# Substitutions in a minibinder against single-stranded DNA-binding protein

Target, single-stranded DNA-binding protein: MAGSLNKVILIGNVGRDPEIRTTGEGKKIINLSLATTETWKDRITSERKERTEWHRVVIFSEGLVSIVERYVTKGSKLYIEGSLQTRKWNDNSGQEKYTTEVVLQNFNSQLILLDHKNSNQNTQGSGHHEYKYPETKNHSFDHSDLDDEIPF

Starting design, an 89-residue minibinder: SEEEELRAEAEEFIAMLRSGELEYTDESIYALPDFGFRIAPLEDAVRRAAGGPRERRAFRRFERRMDRLWERLSRALDRAEARARRRRQ

Predicted complex (target, then binder):
Amino acid sequence: MAGSLNKVILIGNVGRDPEIRTTGEGKKIINLSLATTETWKDRITSERKERTEWHRVVIFSEGLVSIVERYVTKGSKLYIEGSLQTRKWNDNSGQEKYTTEVVLQNFNSQLILLDHKNSNQNTQGSGHHEYKYPETKNHSFDHSDLDDEIPF
Amino acid sequence: SEEEELRAEAEEFIAMLRSGELEYTDESIYALPDFGFRIAPLEDAVRRAAGGPRERRAFRRFERRMDRLWERLSRALDRAEARARRRRQ
């Protein structure tokens, strides 16, 4: 019964704002593109080399969906734990396709924002991280002490 | 170009949602094209190639075009989901 492990751990940056899809029951599902970059120095030439891999991440966990929807944007740095799944589907021409994804589905999954000091997981709306609610507009408002902007 | 191909695929997808040729269902949401996974590597490649001020300006224009495309895709999905919900009533 026991004796297998299906766990993926990634630290990387989000490539585009999360894509949210809603089921008929109202459950939200999030798709992310997450980039991991490896760098090294070539032993022969001493040139710096880079390799970036892009990962499909799918989030079903309701608690994590809420965090991502509120705080994760293009460029956000994340730590995630999930599992590998490969799903089969048919495209519009009827051809079978296979897609491998990292899935965050249950209480064994984790997601942590890594690119902020002032953000808490679910309790703060804003801070110095990149995520921001789109209520703001072009404006010049000024407040010296806290540097919060207000519309004029 | 890759941008032109991406845009053509996105436009076709939007049209299929509007016509009902592609229905928004619990099964189909997994089969929908993953445009984020298409856009992100392309944007990253263009950004990494932008070395001077002219190229950085061109990247910003490209990025704005991708942002607009993303918004259109999101709106099309929202409308399709709303339409599917109305049919259940």

The site spans strands of the target carrying Glu19, Arg21, Ile29, Trp54, Arg56 and Arg87, along with the loop residues Gly15, Arg16 and Lys74. It is rich in positive charge, with exposed aromatic and aliphatic surface in between. The binder lays its second helix across this site, with further contacts from the preceding loop and its third helix.

All structures and effects on binding described here are computational predictions, not measurements. Each variant is built on the best design so far and compared with it, and substitutions always refer to binder residues.

## 1. Tyr30Trp + Glu63Ile

Tyr30, in helix 2, rests against the target's Arg87, while Glu63, in helix 3, forms a salt bridge with the target's Lys74. Replacing both is computed to be unfavorable, and the starting design stays.

Trp30 reaches more of the target, touching Ile29, Val58 and Phe60 as well as Arg87, but Ile63 only grazes Lys74. The lost charge pair may outweigh the added packing, although this variant cannot separate the two effects.

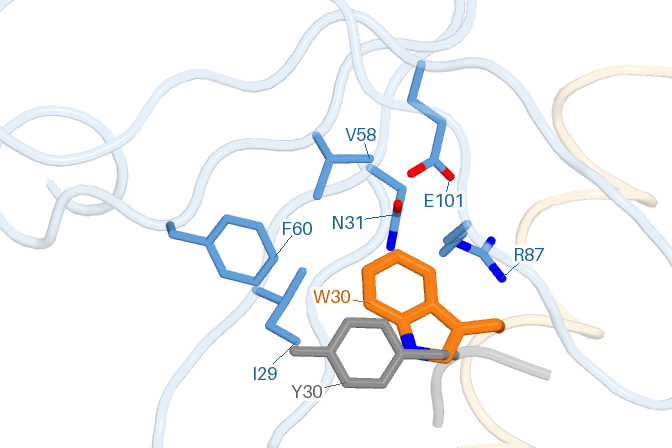
Tyr30Trp near target Ile29, Val58, Phe60 and Arg87, with the old side chain in gray, the new one in orange and target residues in blue. The close-ups each come from a single predicted structure, whose polar contacts are dashed; the text goes by what most predictions agree on, which may be fewer bonds.

## 2. Ala40Gly

Ala40, in helix 2, sets its methyl group against the target's Gly15 and Trp54. Removing that group is computed to be unfavorable, so alanine is retained.

Gly40 hardly reaches Trp54, and the binder's Asp44 also stops packing on that ring. New contacts elsewhere, including a salt bridge from binder Asp34 to target Arg87, do not compensate. Glycine probably leaves a gap, and its flexibility tends to weaken a helix.

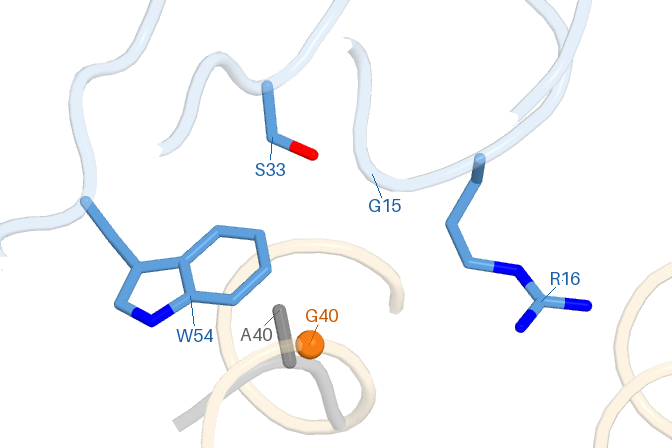
Ala40Gly with target Gly15, Arg16, Ser33 and Trp54.

## 3. Ile39Asp

Ile39, also in helix 2, lies against the target's Arg16. Aspartate here is computed to be strongly unfavorable and is discarded.

The variant cannot be placed on the target with confidence, so its contacts are unknown. An acid beside an arginine looks attractive, but arginine also has a hydrocarbon stem that suits nonpolar neighbors. Losing that packing, together with aspartate's low helix propensity, could explain the result.

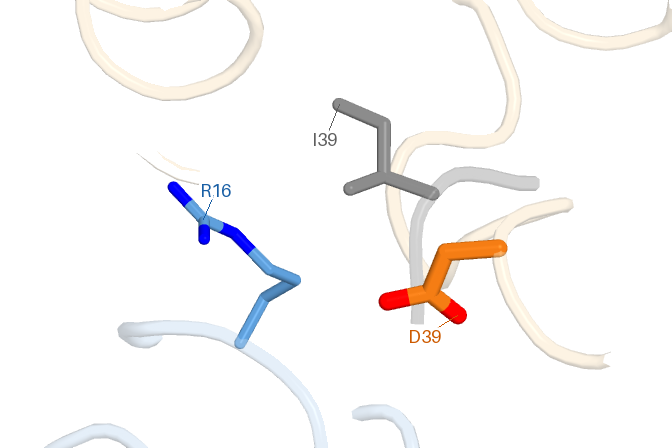
Ile39Asp beside target Arg16, with the variant superimposed on the earlier design's pose.

## 4. Pro41Val

Pro41 sits within helix 2 and contacts the target's Trp54. The change to valine is computed to be favorable, and this variant becomes the best design so far.

Val41 packs on the same ring, so no new partner accounts for the gain. Unlike proline, valine can donate a backbone hydrogen bond, which may steady the helix while keeping a nonpolar surface against the tryptophan.

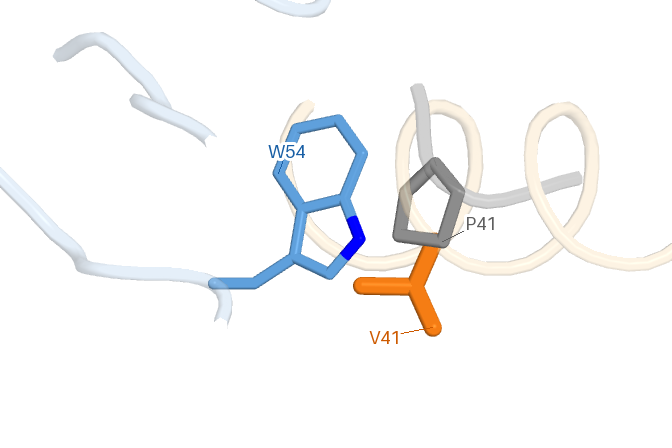
Pro41Val next to target Trp54.

## 5. Met66Trp + Leu77Arg

In helix 3, Met66 lightly brushes the target's Arg16, and Leu77 packs against the target's Arg21. Together, these substitutions are computed to be unfavorable, and neither is kept.

Trp66 makes no more of Arg16 than methionine did. Arg77 gains a salt bridge with target Glu19 but brings positive charge close to Arg21, and the binder's Tyr24 and Ser74 lose hydrogen bonds to target Thr22 and Arg21, respectively. Repulsion is a plausible cause, though the tryptophan may also contribute.

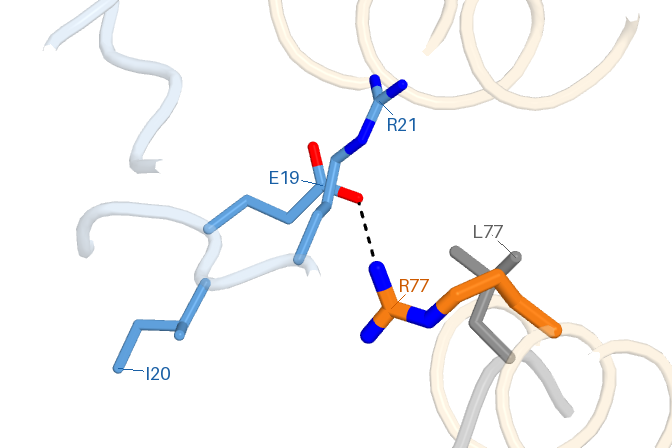
Leu77Arg with target Glu19, Ile20 and Arg21.

## 6. Tyr30Arg

In the best design so far, Tyr30 packs on the target's Ile29 and Phe60 and shares a backbone hydrogen bond with its Arg87. Arginine is computed to be neutral, so tyrosine stays.

Arg30 preserves the hydrogen bond and packs along Arg87 instead of the nonpolar residues. A bond involving the backbone can survive a change of side chain, which may help explain the tolerance.

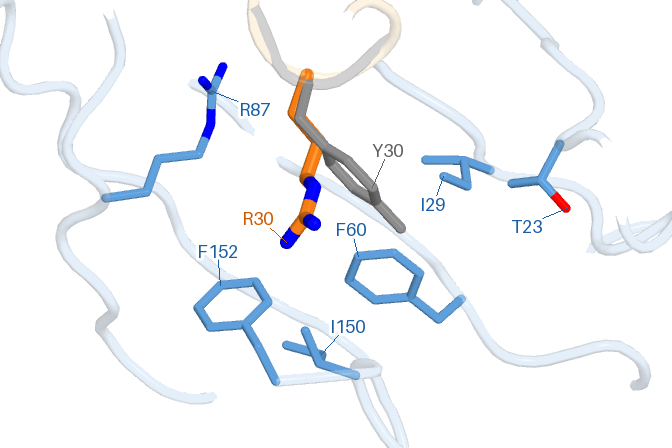
Tyr30Arg near target Ile29, Phe60 and Arg87.

## 7. Phe37Asn

Phe37, in helix 2, lies against the target's Trp54, His55 and Arg56. Exchanging it for asparagine is computed to be unfavorable, and the variant is set aside.

Asn37 hydrogen-bonds to target Ser33 and still touches Arg56, but no longer packs on Trp54 or His55. The binder's Glu43 also loses its packing on target Arg16. In this design, the new polar contacts apparently cannot make up for the surface that the ring covered.

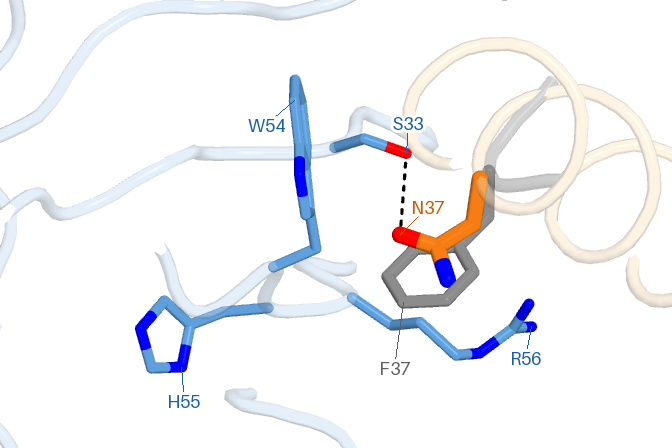
Phe37Asn with target Ser33, Trp54, His55 and Arg56.

## 8. Ala40Phe

This variant puts an aromatic ring where Ala40 meets the target's Gly15 and Trp54. The effect is computed to be strongly unfavorable, and alanine remains.

No reliable binding arrangement emerges. The helix probably passes too close to the target here to accommodate a ring. Since glycine also fared worse, the space seems sized for about a methyl group.

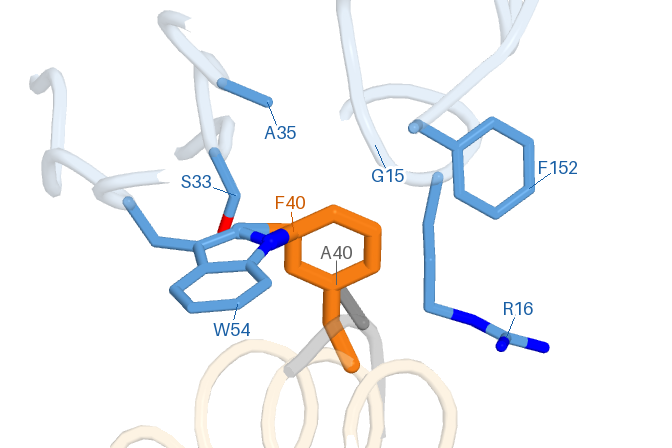
Ala40Phe among target Gly15, Arg16, Ser33, Ala35 and Trp54.

## 9. Trp70Met

Trp70, in helix 3, leans on the target's Glu19. Methionine is computed to be favorable, giving a new best design so far that also carries Val41.

Met70 keeps the Glu19 contact, and the binder's Ala40 now packs on target Arg16 as well. A slimmer, more flexible side chain may let the helices settle more closely, although so small a change in contacts explains little by itself.

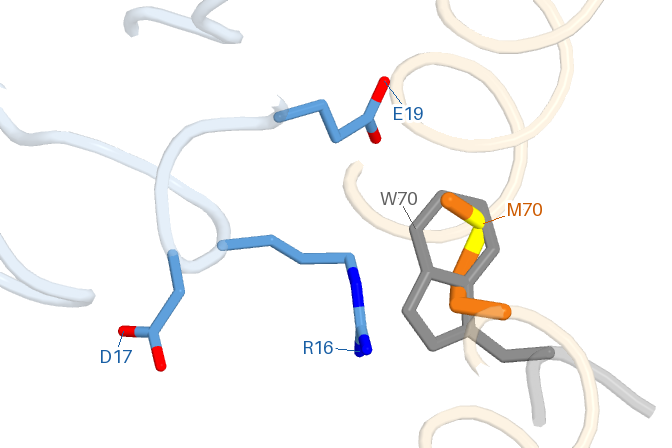
Trp70Met near target Arg16, Asp17 and Glu19.

## 10. Glu43Ile

Glu43, in helix 2, forms salt bridges with the target's Arg16 and Lys74. An isoleucine in its place is computed to be unfavorable and is not carried forward.

Ile43 makes only glancing contact with Arg16, and the binder's Ala40 loses touch with target Gly15. Gains elsewhere, such as a hydrogen bond from binder Asp44 to target Trp54, fall short. This position most likely needs negative charge to complement the basic side chains around it.

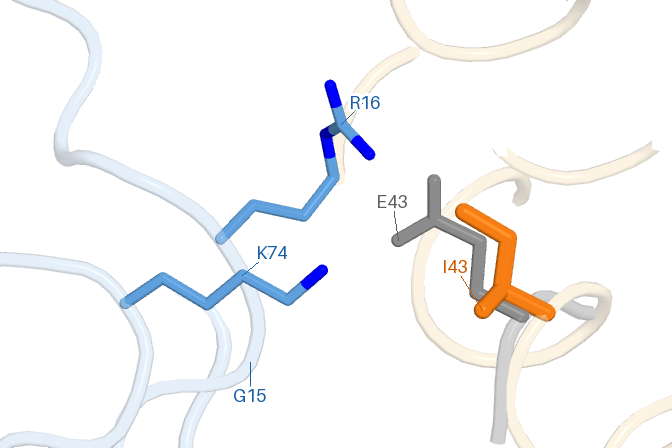
Glu43Ile with target Gly15, Arg16 and Lys74.

## 11. Arg60Gln + Arg88Met

Both arginines belong to helix 3, where Arg60 has no consistent partner on the target and Arg88 just skims the target's Gly24. The pair of substitutions is computed to make no appreciable difference and is left out.

Neither new residue holds a lasting contact with the target. Removing positive charge at these peripheral positions seems to offer little, even against a basic site.

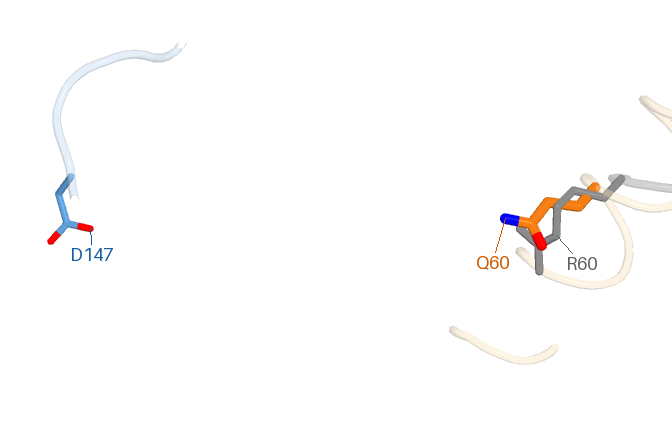
Arg60Gln with target Asp147.

## 12. Glu12Asp + Leu32Ile

Glu12, in helix 1, has a marginal contact with the target's Asn92, and Leu32, in helix 2, packs on the target's Arg21. This variant is computed to be neutral, so the best design so far is unchanged.

Asp12 remains marginal, while Ile32 packs on target Glu19 instead of Arg21. Both substitutions conserve side-chain character, and one contact is probably traded for another of similar value.

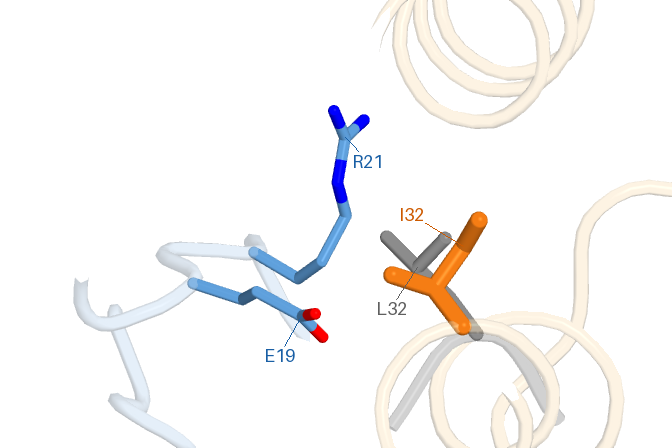
Leu32Ile beside target Glu19 and Arg21.

## 13. Ala40Lys

Ala40 now nestles against the target's Gly15, Arg16 and Trp54. Introducing lysine is computed to be strongly unfavorable, and alanine is again retained.

Lys40 touches the same residues but places its positive charge near target Lys74. On the binder, Glu43 loses its salt bridge to that lysine, Ile39 comes off target Arg16, and Met70 comes off target Glu19. Crowding, as suspected for phenylalanine, is probably compounded by repulsion.

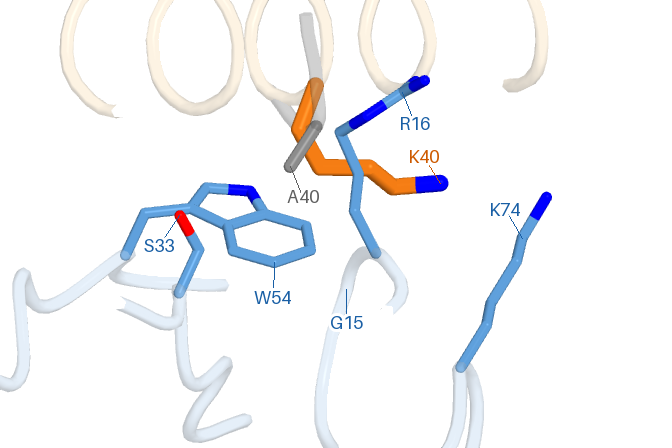
Ala40Lys among target Gly15, Arg16, Trp54 and Lys74.

## 14. Glu27Gln + Phe37Gly

In helix 2, Glu27 lightly touches the target's Trp89 and Asn90, while Phe37 covers the target's Trp54, His55 and Arg56. The combination is computed to be strongly unfavorable and is dropped.

The prediction gives no dependable placement on the target. Glycine removes the ring's packing, offers no side-chain hydrogen bonds in exchange and may loosen the helix. That makes it the likelier cause, but a role for Gln27 cannot be excluded.

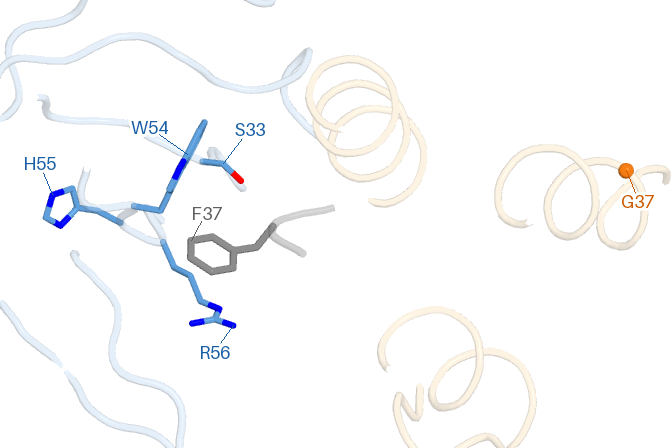
Phe37Gly near target Ser33, Trp54, His55 and Arg56, with the variant superimposed on the earlier design's pose.

## 15. Pro33Phe + Phe37Asn

Pro33 contacts the target's Asn31, and Phe37, one helical turn away, packs on the target's Trp54, His55 and Arg56. Changing both is computed to be strongly favorable, and the variant becomes the best design so far.

Phe33 spreads across the target's Glu19, Arg21, Ile29 and Asn31. Asn37 hydrogen-bonds to target Asn31 and Ser33 while still packing on Arg56. Further hydrogen bonds appear from binder Asp44 to target Trp54 and from binder Ser74 to target Glu19.

Phe37Asn alone was computed to be unfavorable in variant 7, before Met70 was present, so its value may depend on context. The new ring could supply the packing that asparagine gives up, and removing a proline could regularize the helix. Pro33Phe was not tried alone, however, so the gain belongs to the pair.

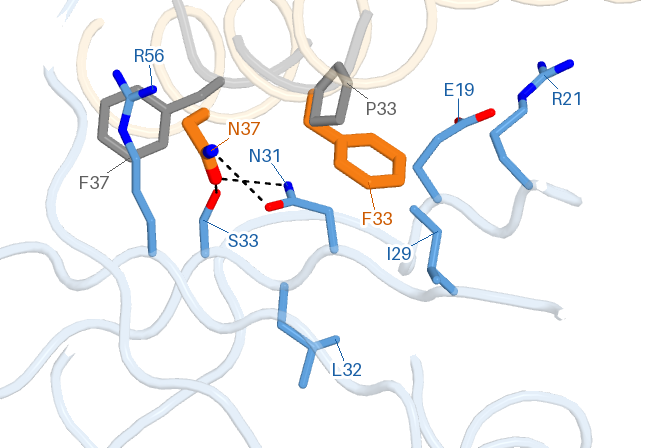
Pro33Phe + Phe37Asn with target Glu19, Arg21, Ile29, Asn31, Ser33 and Arg56.

## 16. Met66Ala

Met66, in helix 3, still only brushes the target's Arg16. Trimming it to alanine is computed to have essentially no effect, and methionine stays.

Ala66 has the same faint contact. As tryptophan also failed to engage Arg16 in variant 5, this position probably contributes little to the interface.

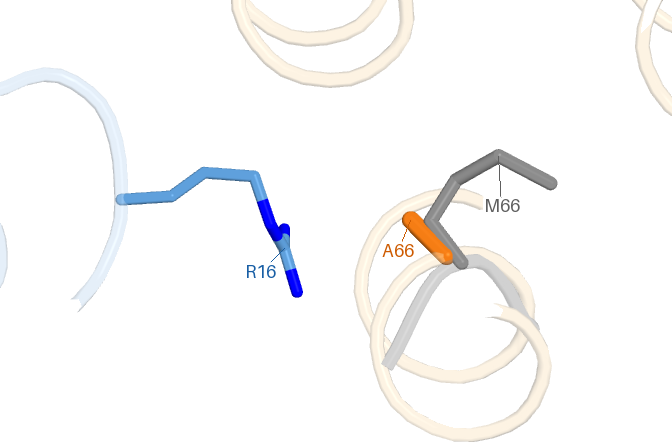
Met66Ala near target Arg16.

## 17. Gly36Ala

Gly36, in helix 2, sits just within reach of the target's Arg16 and Ser33. Adding a methyl group is computed to be neutral, and the substitution is not adopted.

Ala36 also grazes target Glu19 and Asn31 without packing firmly, while the binder's Ser74 loses its backbone hydrogen bond to target Arg21. Any benefit from alanine's preference for helices may be too small to show, or offset by that loss.

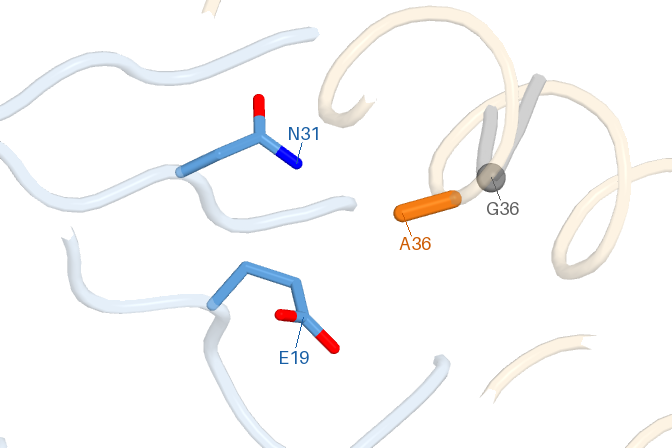
Gly36Ala beside target Glu19 and Asn31.

## The resulting design

The best design overall is variant 15, which carries Pro33Phe + Phe37Asn + Pro41Val + Trp70Met. Its interface is predicted with confidence and is computed to be much more favorable than that of the starting design.

Final sequence: SEEEELRAEAEEFIAMLRSGELEYTDESIYALFDFGNRIAVLEDAVRRAAGGPRERRAFRRFERRMDRLMERLSRALDRAEARARRRRQ

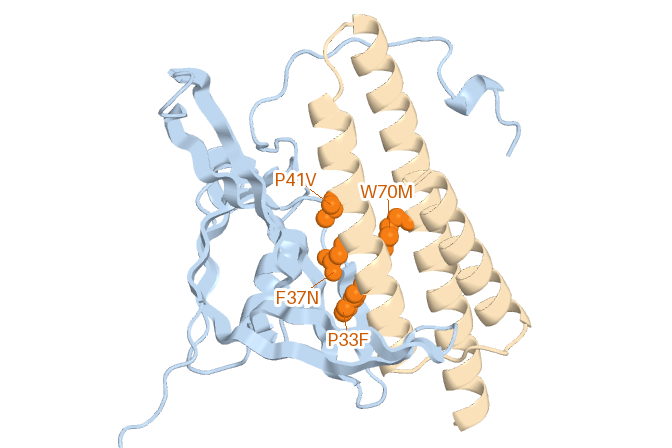
The whole final complex, with the target in pale blue, the binder in pale orange and side chains that differ from the start as orange spheres.

## What this target wants from a binder

The predictions favor an interface carried by helix 2, with nonpolar side chains fitted closely to the target's strands and Arg16 loop. Binder Phe33, spanning target Glu19, Arg21 and Ile29, does well in combination with Asn37, which hydrogen-bonds to target Asn31 and Ser33. Without Phe33, position 37 does better with its aromatic ring. Position 39 favors isoleucine over aspartate against target Arg16. Beside target Trp54, position 40 favors alanine over smaller and larger residues alike, and position 41 favors valine over proline. In helix 3, methionine is preferred to tryptophan at position 70.

Acidic residues surround this core in the modelled complex. Binder Glu43 pairs with target Arg16 and Lys74 and has the most direct support, since replacing it alone is computed to be unfavorable. The binder's Asp34, Glu63, Asp67 and Asp78 meet the target's Arg56, Lys74, Arg16 and Arg21, respectively.

The predictions argue against bulk at position 40, glycine in place of a packed side chain in helix 2, and nonpolar replacements for paired acids. They also discourage positive charge close to target Lys74 and, less certainly, Arg21. The changes tried at binder positions 12, 32, 36, 60 and 88, along with Tyr30Arg and Met66Ala, appear tolerated but bring no predicted gain.